The surface this nanobody covered on its target, an HNH endonuclease family protein from Klebsiella pneumoniae, was almost entirely helical, with exposed alanines and leucines set among charged and polar side chains. All structures and binding changes here were computed from predicted interfaces, not measured.

Target sequence: YGSLEEDGSADPHTRDVLLLQSMLRITYTSPRTMHWITKVLRWLSVKAPRDVKHADLADLLKGYARSKVKETFSFEKDQQPQGFGISRIVFSYLDYLLLSDSSKRDFKFQFRTSIEHFYPQHPDKEQSGAVVSGSSLNLLGNLALVSVSANSKFSNSLPRAKAENFKDTIELQSPKLKRMAEITRNTNWDDQQITAHHEAMVTLLRDDVSLVEASGRSNPGR

Starting nanobody: EVQLAESGGGLVEPGGSLRLSCAASGRDLSYDDLGWGRQAPGKQRELVATILFDGFIRYVDSVKGRFTISRDNAKNTVYLQMNSLKPEDTAVYYCNARLIDPGKPAIESWGQGTQVTVSS

Predicted starting complex, target first:
């Protein structure tokens, strides 16, 4: 357990643990995939209660998420998974990384099993004045993890229609999707924005994974 | 071909402030991810601050609350405001850009560096 303020607010480390646990719980929902629980229980079993710190537990959970991202997601562009081949932990961990300290207080990970194509595979109509190539549709840059009901609401709507008509749904579902919608409202959503967001998400993951490796031999210029 | 030119380094007392600038030429950086790294003598280069093309900002813990990264796309420039400087901040500071073009591999580029020395 953790410490809570008298008024029910959690310190930053306690909130981080709760958020990371919920992220892993909604990502790994079967006994075959719940190995993170075993790792936590084993870590706890060798510690005296006074030695259990929320900051250390948060680091353990982040470490687990990082290792799963590393196992399933190549940072080399020609080896990156696409479409439904992208592991759900990649989406969930990106959503975690995109939360500010204040957003961590309010955001709740929902059960999400559907990969949303922000620019749809079968659009109801063409997006005027924009180029979206077939190779962009299945990039991480065009994808987010959402609930089945949110996916049904979005249907084959174009990105601007999604961004304008489903703002509340988007904000509840995914910080990543929220950023895609904001980019769309501010500019557009074509190959340029898809590629830029894709590489920004890859940068965020790579930099985060490199922090773990930096304890040994990481070089930021590689 | 992009060229990154850092400026604003110097000698400052502990607790002081410096503002680093990195001007880019040869490429509009508006869709690129930018950052600042540093390398202390005898140590490996570390990335200390990142600003993504859409304005998302991330810092390493050792500088969080003291350093502020920003970008001005109209001037093709990225900045690092460094406050409450400590002797352990002494390093060569490098501008970083991750260059993004549709259909091409991403390319990482670094500037030549600017020295920051924090000493009493």

At the outset, the binder's CDR2 laid Leu52, Phe53 and Phe56 on the hydrophobic patch, flanked by salt bridges from Asp54 to target Arg179 and from Arg58 to target Asp208. CDR1 and CDR3 lay mainly along target Gln192 to Thr203.

In the first trial, the D54R/F56I variant was predicted to be a far weaker binder than the starting design. Binder Asp54 had paired with target Arg179, while Phe56 rested against target Leu98, Arg179 and Leu204. The variant could not be placed reliably, but charge repulsion and the loss of a broad aromatic face were both plausible causes.

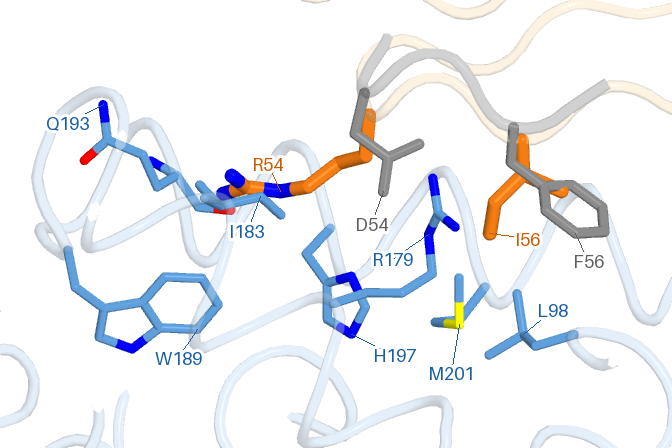
D54R/F56I laid onto the earlier pose near target Leu98, Arg179 and Ile183, with old side chains gray, new ones orange and target residues blue. In every panel, a dashed line is a polar contact in that particular model; a bond that most other predictions lack is treated as absent in the text.

Modelled binding strength for F53Y/E108Q seemed far lower than for the current lead, still the starting design. Binder Phe53 had touched target Ile183, Ala196, His197 and Ala200, whereas Glu108 in CDR3 had no steady partner. No dependable pose emerged to show which substitution mattered.

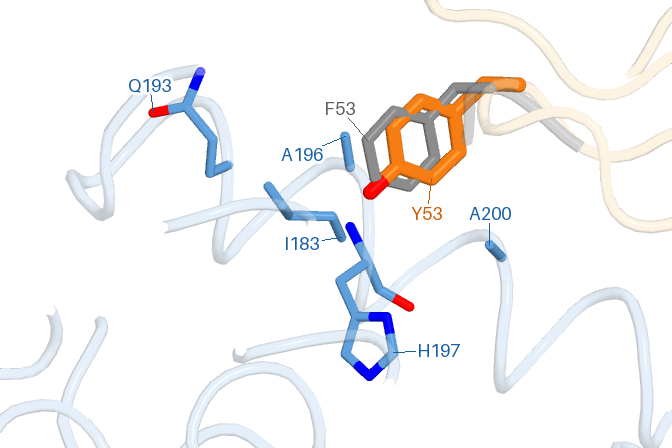
F53Y beside target Ile183, Ala196, His197 and Ala200.

L52I/P102S was a probable impairment, and a large one, in the prediction. Binder Leu52 had sat on target Ala200 and Thr203, and Pro102 on target Gln192 and Thr195. Different branching or a looser CDR3 might have spoiled the fit, though the new contacts remained uncertain.

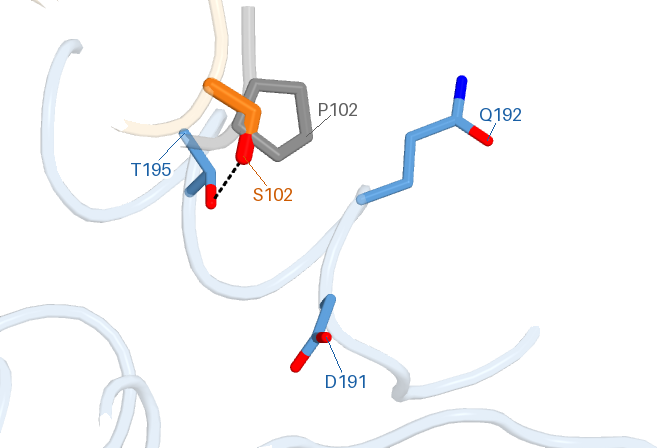
P102S near target Asp191, Gln192 and Thr195.

Think of F53R/D101S as a large downgrade to predicted binding. Binder Asp101 had only grazed target Thr195, so suspicion fell more on burying arginine where the binder's ring had covered target Ala196 and Ala200. There was no trustworthy pose to confirm this.

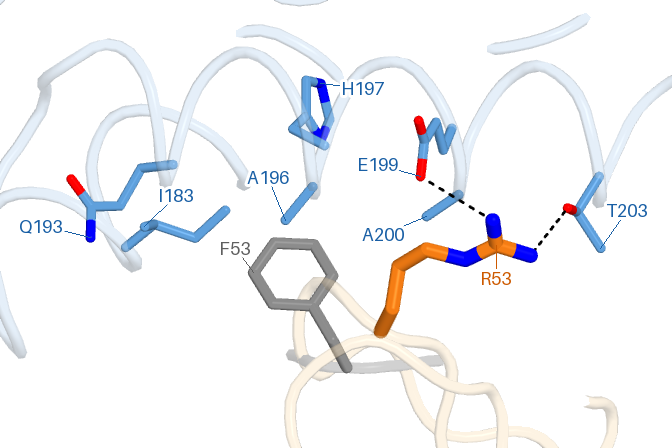
F53R among target Ile183, Ala196, His197 and Ala200.

With D33N/I57T, the binder was expected to bind more tightly, and this became the current lead. In CDR1, Asn33 stayed against target Ala200 but traded aspartate's hydrogen bond with target Thr203 for one with the Glu199 backbone. Binder position 57 had no steady contact either way, while framework Leu47 reached target Asp207. Removing a negative charge beside a glutamate may have helped, although the substitutions were not tested separately.

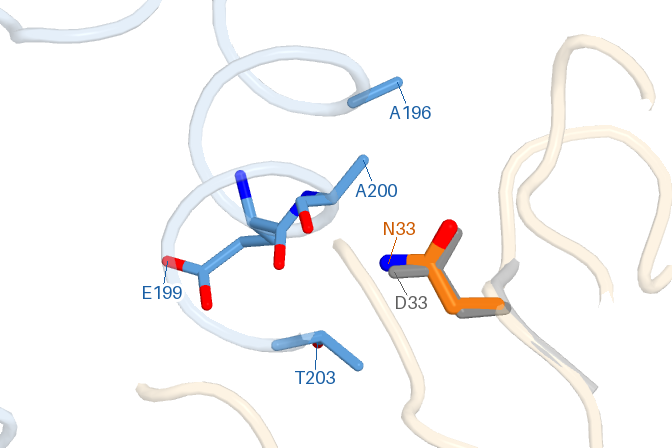
D33N beside target Glu199, Ala200 and Thr203.

The R98F/D101E variant was computed to be a weaker binder than that new lead. In CDR3, Arg98 had touched target Thr203 and formed a salt bridge with target Asp207; phenylalanine leaned on target Arg206 instead. Binder Glu101 merely brushed target Lys77 and Thr195, making the lost charge pair the likelier explanation.

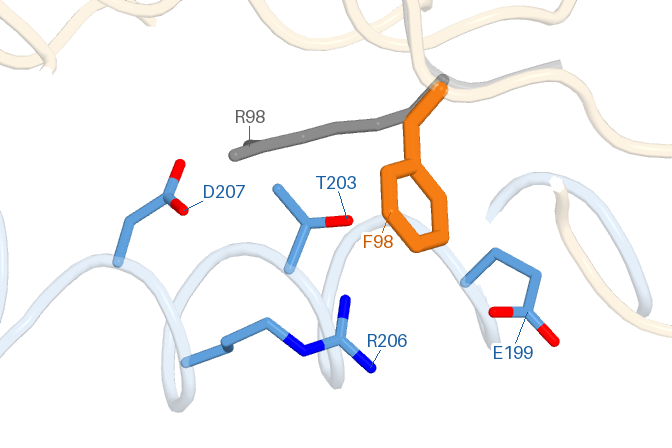
R98F near target Thr203, Arg206 and Asp207.

Predicted binding strength for F56K/G103A seemed far lower than for the current lead. Binder Gly103 had made no lasting contact, and the variant found no convincing placement. Lysine would have replaced the ring covering target Leu98 and Leu204 with a positive charge near target Arg179, while alanine might have restricted the CDR3 backbone.

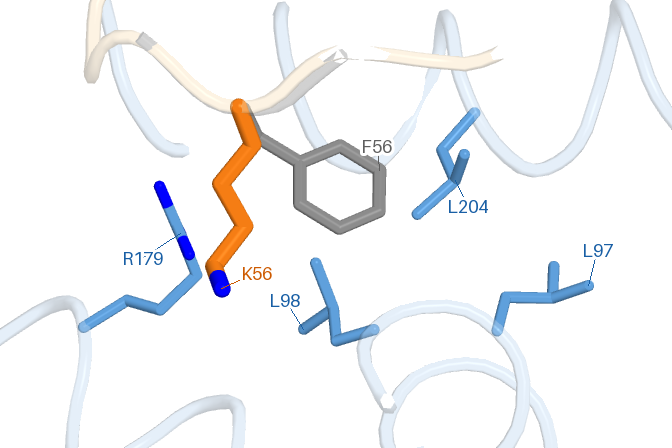
F56K laid onto the earlier pose near target Leu98, Arg179 and Leu204.

For F56H/A106V, the prediction was a probable impairment, again large. Binder His56 kept target Leu98 and hydrogen-bonded to Arg179, but let go of Leu204. Binder Val106 met target Glu199 more fully than alanine had, yet elsewhere packing against target Thr203, Asp207 and Leu211 was lost. The gains apparently could not replace that coverage.

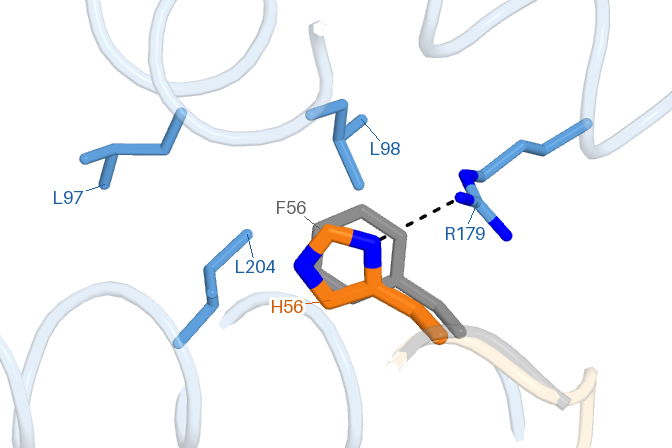
F56H beside target Leu98, Arg179 and Leu204.

F53H/K104R was best read as a downgrade to computed binding. Binder His53 retained target Ala196 and His197 but lost Ile183 and Ala200, and binder Arg104 gave up lysine's backbone hydrogen bond with target Lys77. The bond from binder Tyr31 to target Gln193 also went. Either the smaller, more polar ring or the loosened CDR3 contact could have been responsible.

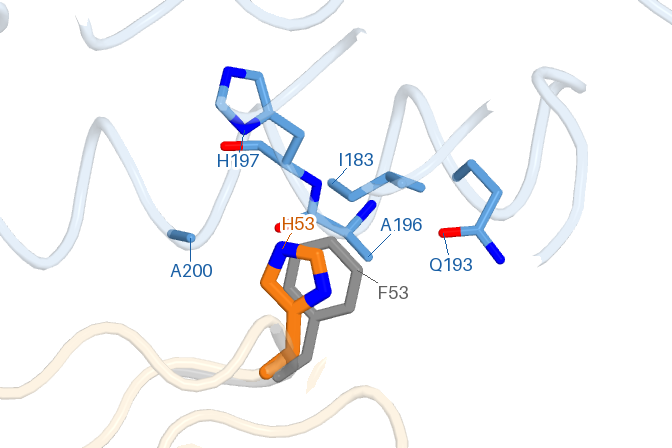
F53H among target Ile183, Ala196, His197 and Ala200.

With Y31R/F56I, the binder was expected to bind far less tightly. In CDR1, Tyr31 had lain against target Gln192 and Ala196 and hydrogen-bonded to Gln193. Removing it along with binder Phe56 presumably stripped away too much aromatic packing, though no reliable complex was obtained.

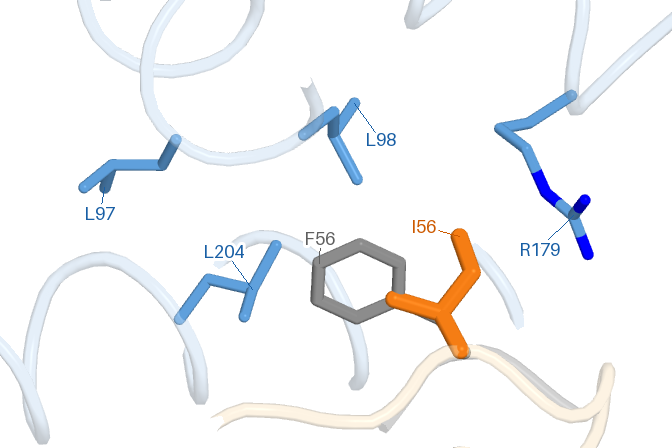
F56I near target Leu97, Leu98, Arg179 and Leu204.

The N33H/F56I variant was modelled as a far weaker binder than the current lead. Binder His33 hydrogen-bonded to the backbone of target Ala196 and Ala200, but Ile56 reached only target Arg179, abandoning both leucines. New contacts from binder Asp54 and Arg58 accompanied lost packing by Leu47 and Arg98. F56I had now fared badly with three different partners, suggesting that isoleucine could not span this patch.

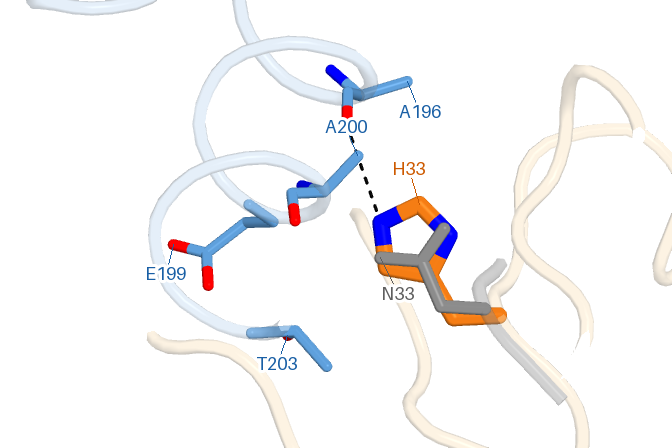
N33H beside target Ala196, Glu199 and Ala200.

Computed binding strength for D28T/D101S seemed higher than for the current lead, and both substitutions were carried forward. Binder position 28 still had no steady contact, and Ser101, like aspartate, only skimmed target Thr195. Binder Ile100 gained target Ala196 as Pro102 lost target Thr195. These contacts hardly explained the gain; shedding two negative charges near an acidic helix was one possibility.

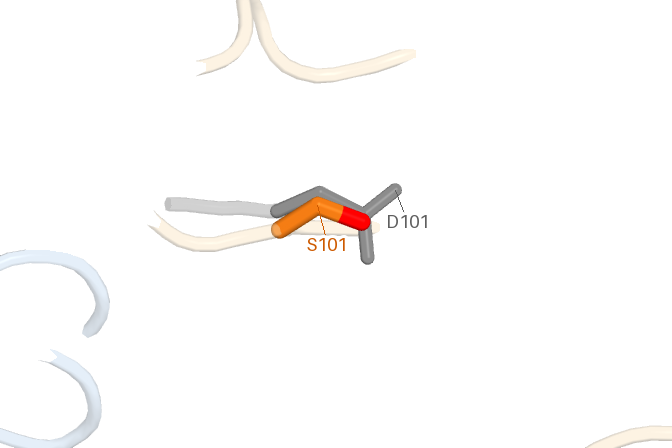
D101S, with no target residue close enough to be drawn.

F56L/P102D came out of the calculation as a probable impairment. In the current lead, binder Phe56 touched target Leu98 and Arg179; leucine touched Arg179 and Leu204 instead. Binder Asp102 lost proline's contact with target Gln192, and binder Arg58 stopped packing against target Asp208. New hydrogen bonds from CDR1 to target Gln192 and Thr203 apparently did not compensate.

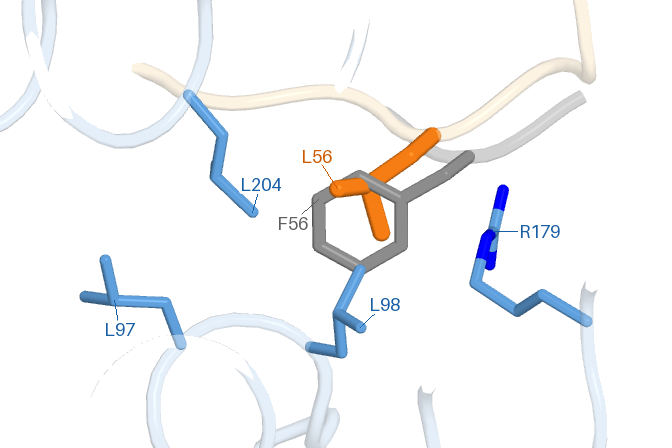
F56L beside target Leu98, Arg179 and Leu204.

Think of F53Y/I100V as an upgrade to predicted binding; it became the current lead. Binder Tyr53 kept target Ala196, His197 and Ala200 but not Ile183, and Val100 retained only target Glu199. Some contacts elsewhere went too, but binder Asn33, Leu47 and Thr50 gained packing against target Thr203, Leu211 and Asp207, respectively, so the interface may have settled better overall. Tyrosine's earlier failure thus probably reflected its partner substitution or the older background.

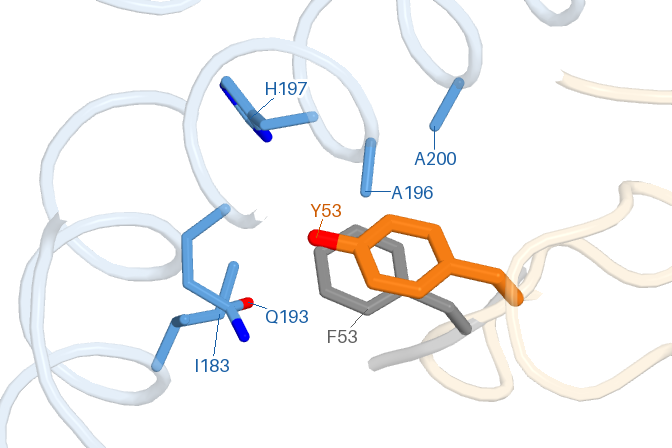
F53Y among target Ile183, Ala196, His197 and Ala200.

With Y53L/R98Y, the binder was expected to bind far less tightly. Binder Leu53 held only target Ala196, and Tyr98 touched target Arg222 in place of arginine's salt bridge to Asp207. The pose shifted: binder Asp54 gained contacts, but CDR1 lost packing against target Gln192, Ala196 and Ala200. The ring and the salt bridge had probably helped hold the nanobody in register.

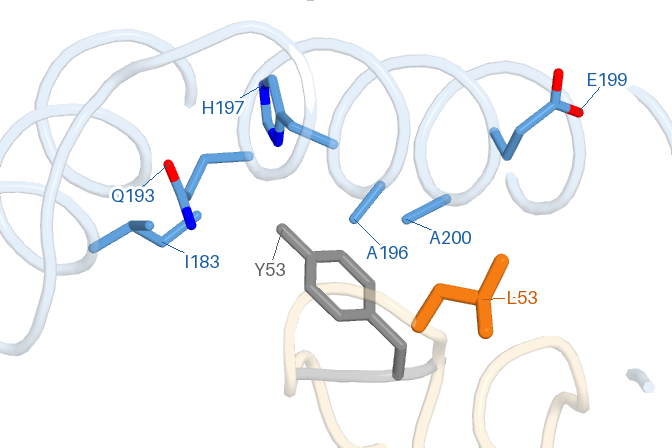
Y53L near target Ala196, His197 and Ala200.

The best design overall carried D28T/D33N/F53Y/I57T/I100V/D101S. It was predicted to bind far better than the start, with a confidently modelled interface.

Final nanobody: EVQLAESGGGLVEPGGSLRLSCAASGRTLSYDNLGWGRQAPGKQRELVATILYDGFTRYVDSVKGRFTISRDNAKNTVYLQMNSLKPEDTAVYYCNARLVSPGKPAIESWGQGTQVTVSS

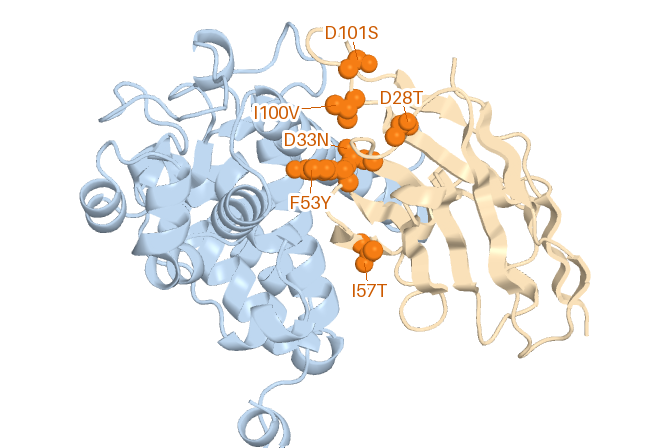
The whole final complex, with the target pale blue, the binder pale orange and side chains differing from the start as orange spheres.

For this target, the predictions favored a binder centered on two CDR2 aromatics: tyrosine or phenylalanine at 53 over target Ala196, His197 and Ala200, and phenylalanine at 56 across target Leu98, Arg179 and Leu204. Around them, they favored keeping the salt bridges from binder Asp54, Arg58 and Arg98 to target Arg179, Asp208 and Asp207, respectively, with binder Tyr31, Leu52, Pro102 and framework Leu47 and Val60 extending the packing. Neutral polar side chains in place of aspartate at binder positions 28, 33 and 101 accompanied gains. Because substitutions came in pairs, each preference remained an inference, but the changes to avoid appeared to be histidine, aliphatic or positively charged residues at binder 53 and 56, charge reversal at 54, and an aromatic in place of arginine at 98.